# Mutating a nanobody against a DUF4268 protein

The target is a DUF4268 domain-containing protein from Enterobacteriaceae, possibly just one domain of it. The site spans a helical surface and a strand near the N-terminus.

Target sequence: MPFEVIFSQKDARIQLNISRSDAVENTWLFERLSERKTHIESQFGGMLNWRLLPERKSCQVVCAKAFDGGNKELWPDIISWMIDGMTRLEKAIRPSLQELAVELKKSGLITEGGDE

Starting nanobody: QVQLVESGGGSVQAGGSLRLSCAASGNTSGIAAMGWFRQAPGKEREGVAALLIRFGFTYYADSVKGRFTVSLDNAKNTVYLQMNSLKPEDTALYYCAAWLRRPGLPDGGNRLTRYWGQGTQVTVSA

The predicted pose of the binder on its target:
């Protein structure tokens, strides 16, 4: 499951994390998704932070919300935000990701199984 | 409409264990997350542990990490909180919460409804 949520001391993050074992495949998927950026952000209902991490084998599409990660009183609202945001992010990205995973497999670049 | 009923609270000595249960009934097919919260006298309700069901994530407050485990029994629509190595600071009224996703709403938003249980008391003696 490439969709993740993360709590930190300064924010909560919802993200797609493209972290297959082959960095070339990860960059390819990220670049093809980025070509659909306007559509994906429209479906999500907001701006996303598109991150290529060259020293890691991963690429990310992130939405973050600032909050005090140590304040457990905020959990009811932050959990609501994360569920809503992850649901919107998955709906916005998964159709494109599924199409691109098929195209990657057809291109012969994959030596591993596809990932949804 | 979902109803949440907690059970399993009680009194225990420090170092002991309790297992809380939260049974969900009603229209439970849309539950996206369940969680445990607690409120000690004079304090605000705070998060203890949560499970995001579709995405398979579990989260714990730092103060309970390694001691508490949240789990789900899908067949019984029941979430559990296993509480080990209990401390007097864990004394509180423990609430179950559930987040339900409402399908079929117009584009432009996900609708989540949050339900709370009645609470079950946990008391940990020194």
């Amino acid at each position: 499951m490439p969709f993740e949520v993360i709590f930190s001391q300064k924010d909560a993050r919802i993200q797609l994390n493209i972290s297959r074992s082959d960095a070339v495949e990860n960059t390819w998927l990220f670049e093809r998704l980025s070509e659909r950026k306007t559509h994906i952000e429209s479906q999500f209902g907001g701006m996303l932070n598109w991150r290529l991490l060259p020293e890691r084998k991963s690429c990310q599409v992130v939405c973050a919300k600032a909050f005090d990660g140590g304040n457990k009183e905020l959990w009811p609202d932050i959990i609501s935000w994360m569920i809503d945001g992850m649901t919107r992010l998955e709906k916005a990205i998964r159709p494109s990701l599924q199409e691109l995973a098929v195209e990657l497999k057809k291109s012969g670049l994959i030596t591993e199984g596809g990932d949804e | 409409q979902v109803q949440l009923v907690e059970s399993g609270g009680g009194s225990v000595q420090a170092g002991g264990s309790l297992r809380l249960s939260c049974a969900a009934s009603g229209n439970t097919s849309g539950i996206a997350a369940m969680g445990w919260f607690r409120q000690a006298p004079g304090k605000e309700r705070e998060g203890v542990a949560a499970l995001l069901i579709r995405f398979g994530f579990t989260y714990y407050a730092d103060s309970v990490k390694g001691r508490f485990t949240v789990s789900l029994d899908n067949a019984k629509n029941t979430v559990y909180l296993q509480m080990n190595s209990l401390k007097p600071e864990d004394t509180a009224l423990y609430y179950c919460a559930a987040w339900l996703r409402r399908p079929g709403l117009p584009d432009g938003g996900n609708r989540l409804t949050r339900y709370w249980g009645q609470g079950t008391q946990v008391t940990v003696s020194a």

All structures and binding changes here are computed from predicted interfaces, not measured. Each step mutates the template, the best design so far. Numbering is sequential along each chain, not an antibody scheme, and residues are the nanobody's unless marked as the target's.

## Step 1

Would F55→H give a better predicted binder than the template?

Result: No, a worse one. In CDR2, F55 rests against target M1 and M86. Histidine yields no reliable pose, perhaps because a smaller, more polar ring suits these methionines poorly.

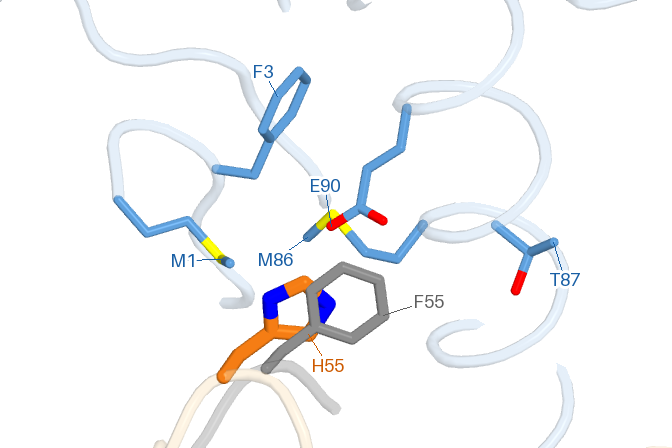
F55→H near target M1, M86 and E90, with the old side chain gray, the new orange and target residues blue. In every panel, a dashed line is a polar contact in that particular model; the description keeps to bonds found in a majority of the models.

## Step 2

What is the verdict on F55→V: tighter, looser or unchanged predicted binding?

Result: Looser. Again the nanobody cannot be placed with confidence. Valine is hydrophobic but short, suggesting that position 55 also needs reach.

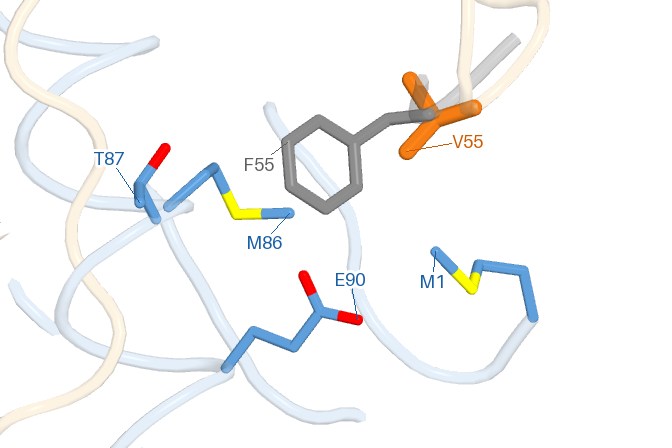
F55→V, overlaid on the template's pose, near target M1 and M86.

## Step 3

True or false: F55→W + F57→Y weakens predicted binding?

Result: False, it becomes far stronger, and this is the new template. W55 trades target M1 for I83 and E90, keeps target M86, and hydrogen-bonds to that glutamate. Nearby, Y57 adds a hydrogen bond to the target's F3 backbone. Elsewhere, Y59 gains contact with target W75, and D62 bonds to target Q9. Both new rings combine bulk with a hydrogen-bond donor, so either could be responsible.

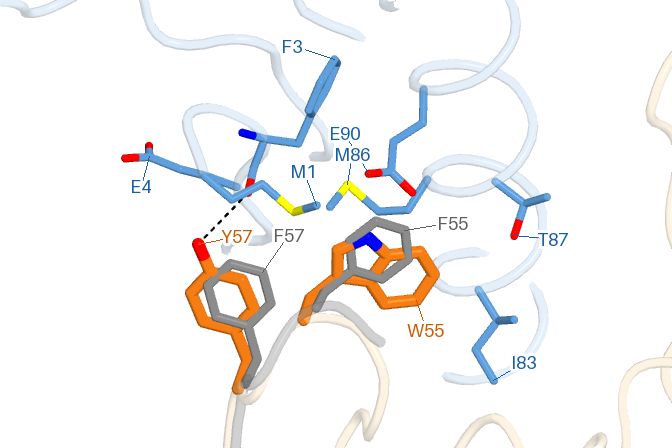
F55→W + F57→Y with target F3, I83, M86 and E90.

## Step 4

Is Y57→M + G108→D expected to bind more weakly than the template, or more strongly?

Result: Probably neither; roughly equal, so the template stays. M57 still lies against target E4 and V5 but loses the bond to target F3, which therefore seems dispensable. In CDR3, G108 only grazes target K91, and aspartate finds no lasting partner.

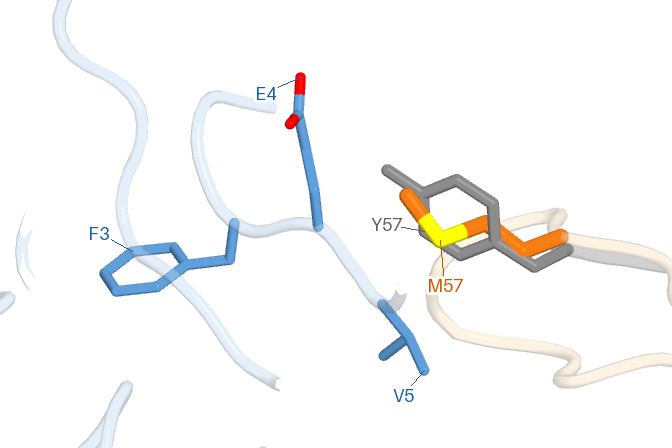
Y57→M beside target F3, E4 and V5.

## Step 5

Does modelled binding get worse or better with Y57→V + G108→V?

Result: Most likely neither. V57 retains only target V5, and V108 makes no stable contact. This tolerance at position 57 suggests that W55 supplies much of the gain in step 3.

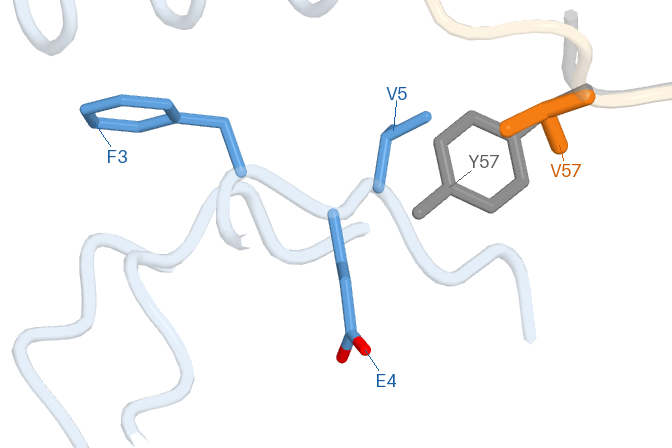
Y57→V beside target F3, E4 and V5.

## Step 6

Would N110→I give a better predicted binder?

Result: No, a worse one. N110 in CDR3 brushes target D84 and T87. The variant docks differently, with a backbone-to-backbone hydrogen bond between I110 and target F7, so the contacts say little about the side chain itself.

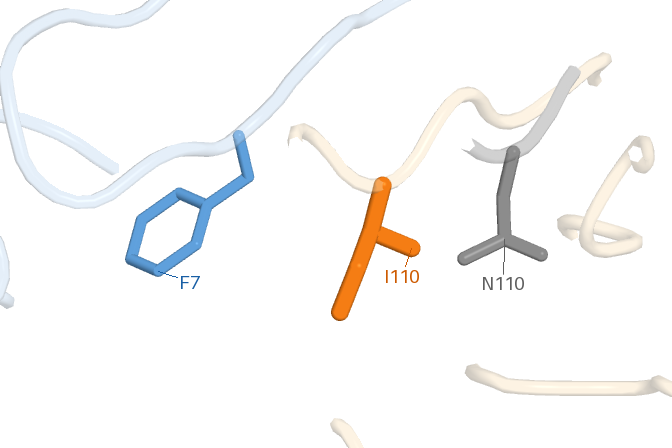
N110→I near target F7, with the template overlaid on the variant's pose.

## Step 7

Is predicted binding tighter, looser or the same with W99→F + R114→N?

Result: Far looser. In CDR3, W99 covers target P76, I79, S80 and I83 and hydrogen-bonds to the serine; phenylalanine keeps only target P76 and I79. N114 loses arginine's salt bridge to target D77 and its bond to the target's P76 backbone. Both replacements probably reach the helix less well, though their effects cannot be separated.

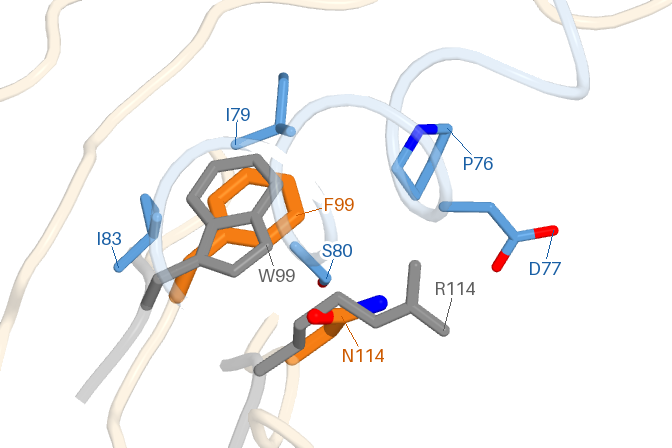
W99→F + R114→N with target P76, D77, I79, S80 and I83.

## Step 8

Is R54→K + R114→Y expected to bind more weakly or more strongly?

Result: Much more weakly, most likely. K54 in CDR2 preserves the salt bridge to target E90. Y114 still touches target P76 but loses the backbone bond there and the salt bridge to target D77. Y59 also loses its bond to target V5. The missing charge at 114 is a plausible cause, but is not isolated.

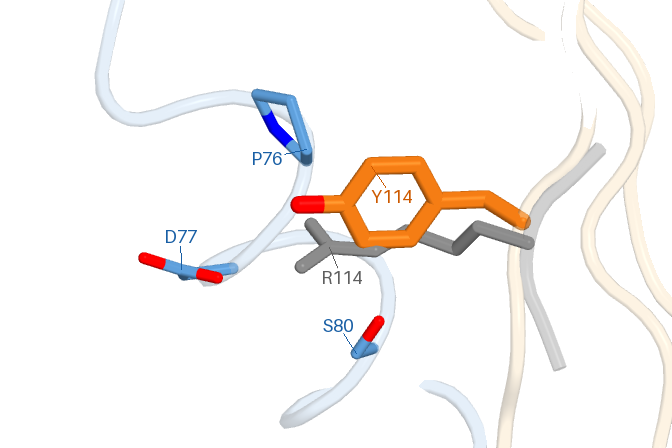
R114→Y with target P76, D77 and S80.

## Step 9

True or false: A33→M makes a weaker predicted binder?

Result: True, far weaker. A33 in CDR1 sits just within reach of target I79 and I83, and methionine leaves no trustworthy pose. There may be room for only a small side chain.

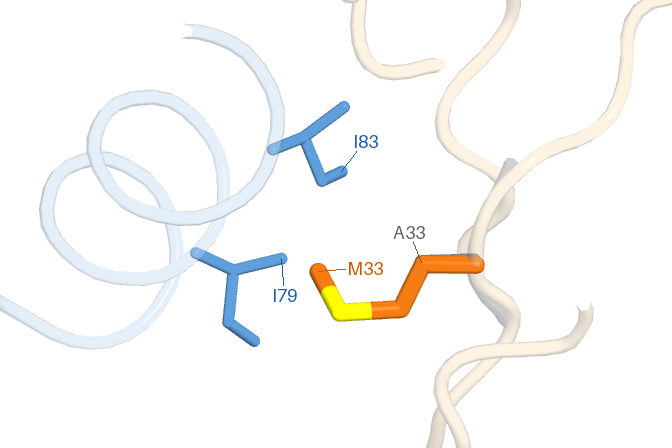
A33→M, overlaid on the template's pose, near target I79 and I83.

## Step 10

Does modelled binding get worse or better with Y59→W + G108→Q?

Result: Much worse, most likely. In CDR2, W59 touches target V5, F7 and M82 but loses tyrosine's bond to the target's V5 backbone and its contact with target W75. The bond from D62 to target Q9 also goes. Q108 has no steady partner and that position tolerates other changes, so suspicion falls on W59.

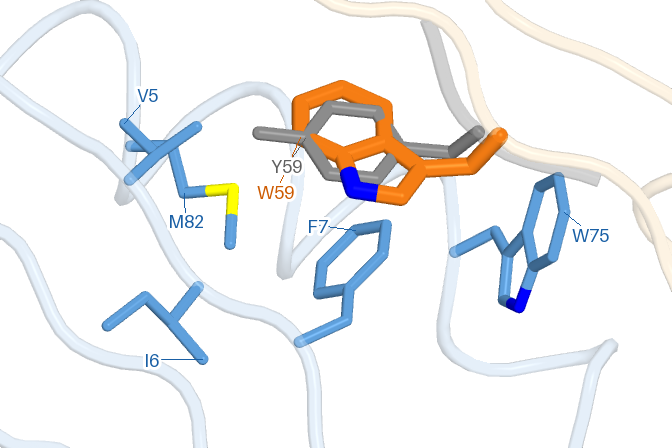
Y59→W among target V5, F7, W75 and M82.

## Step 11

Would N110→L + L112→M give a better predicted binder?

Result: No, a far worse one. L110 settles against target T87, while M112, also in CDR3, keeps target I83 but loses target S80. Flexible methionine may fit the helix less snugly than leucine, though this modest contact change hardly explains so large a drop.

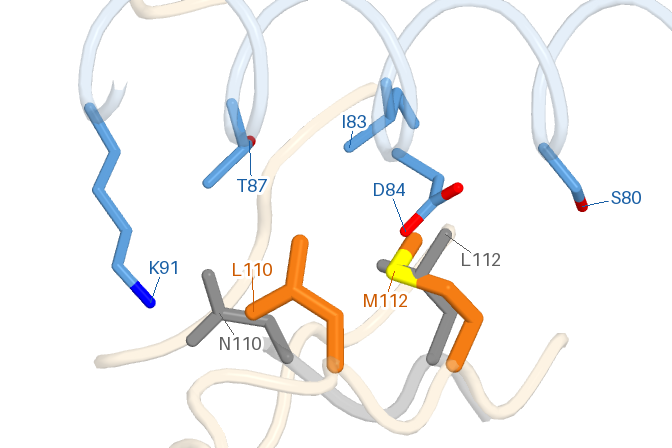
N110→L + L112→M with target S80, I83 and T87.

## Step 12

What is the verdict on Y57→N + W99→L: tighter, looser or unchanged predicted binding?

Result: Far looser, and no dependable pose emerges. Since position 57 accepts other residues, losing tryptophan's broad contact with the helix is the likelier cause, although polar N57 may contribute.

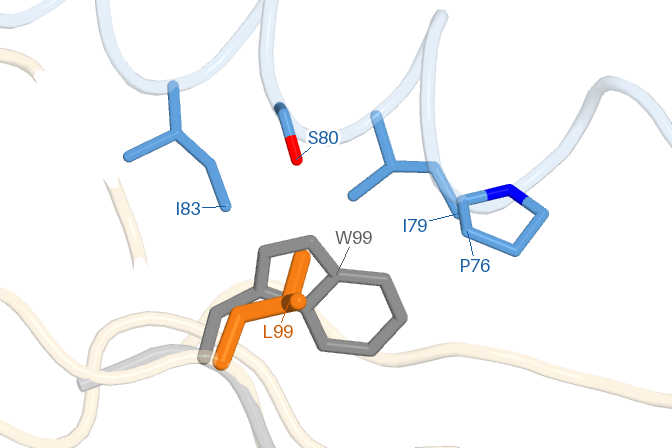
W99→L with target P76, I79, S80 and I83.

## Step 13

True or false: L112→V weakens predicted binding?

Result: False, it becomes stronger, and V112 joins the template. Valine keeps target S80 and I83 and adds target D84. W99 gains a bond to the target's P76 backbone and R101 meets target T87, while D62 releases target Q9. A compact side chain may let CDR3 sit closer to the helix.

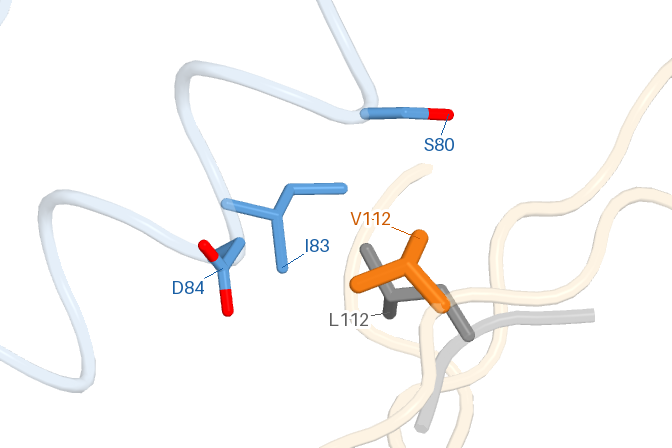
L112→V with target S80, I83 and D84.

## Step 14

Is A33→F + Y59→F expected to bind more weakly or more strongly?

Result: Much more weakly, most likely, with no credible pose. F33 may crowd target I79 and I83, echoing step 9, while F59 lacks the hydroxyl for bonding to the target's V5 backbone. Either could matter.

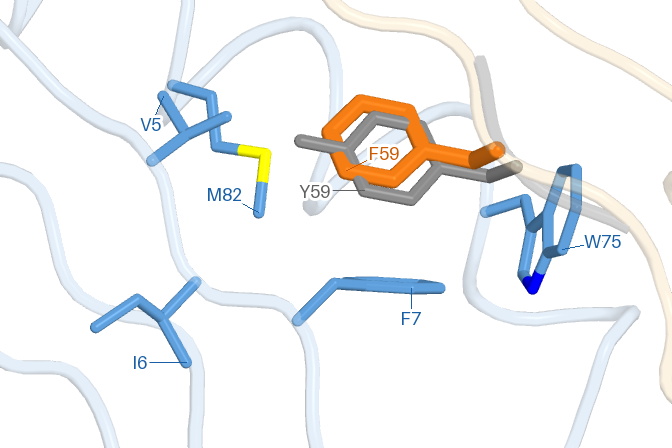
Y59→F among target V5, F7 and W75.

## Step 15

Does modelled binding get worse or better with L52→I + Y59→R?

Result: Better, most likely, and both mutations enter the template. In CDR2, I52 presses against target V5 and I79, which leucine only skims. R59 keeps target F7 and W75, and its hydrogen bond moves from the target's V5 backbone to that of F7. W55 also gains target V5 and T87. Closer packing and arginine's long, hydrogen-bonding side chain may both help; neither is tested alone.

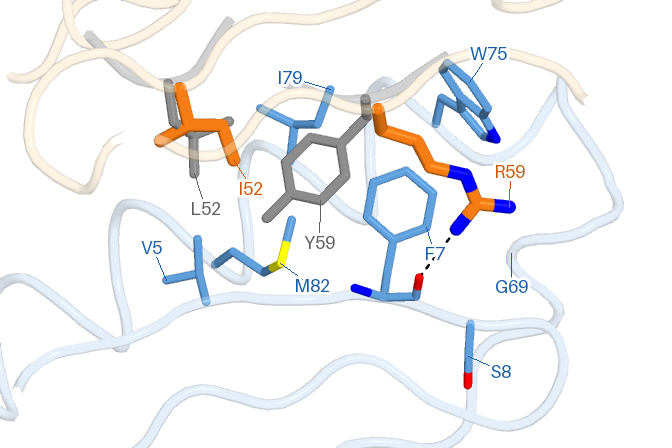
L52→I + Y59→R with target V5, F7, W75 and I79.

## Step 16

Would D107→L + N110→I give a better predicted binder?

Result: No, an equivalent one, so the template stays. Neither residue at CDR3 position 107 engages the target steadily, and I110 touches target T87 as asparagine does. The setback in step 6 therefore seems to depend on context.

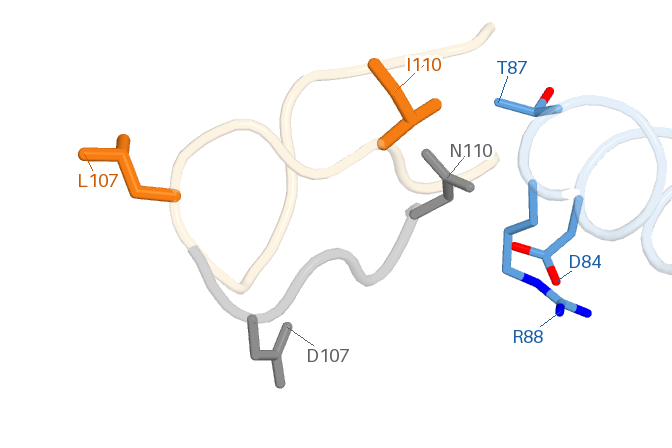
D107→L + N110→I near target D84, T87 and R88.

## What this target wants

The best design carries L52→I + F55→W + F57→Y + Y59→R + L112→V and is predicted to bind far better than the start.

Final sequence: QVQLVESGGGSVQAGGSLRLSCAASGNTSGIAAMGWFRQAPGKEREGVAALIIRWGYTRYADSVKGRFTVSLDNAKNTVYLQMNSLKPEDTALYYCAAWLRRPGLPDGGNRVTRYWGQGTQVTVSA

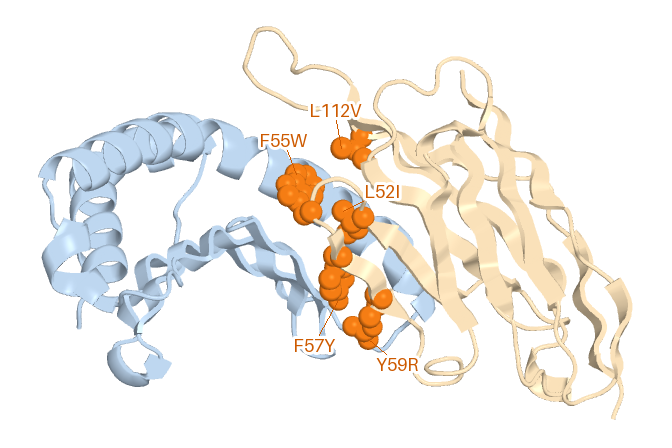
The final complex, with the target pale blue, the nanobody pale orange and side chains that differ from the start as orange spheres.

Along the target's helix, the predictions favor tryptophans at 55 and 99, which cover hydrophobic surface around target I83 and hydrogen-bond to target E90 and S80, respectively. They also favor compact valine at 112 and a design that keeps R114 paired with target D77 and R54 with target E90. Framework residues, including F37, E46 and W116, contact target K72, W75 and P76 but go untested.

Toward the strand, the favored combination is isoleucine at 52 with a side chain at 59 that both bonds to the target backbone and reaches target W75, as arginine does. Positions 57, 107 and 108 appear tolerant, and 110 depends on context.

The predictions argue against bulk at 33 and smaller residues at 55. On evidence from paired mutations only, they also discourage shrinking W99, removing the charge at 114, methionine at 112, and tryptophan or phenylalanine at 59.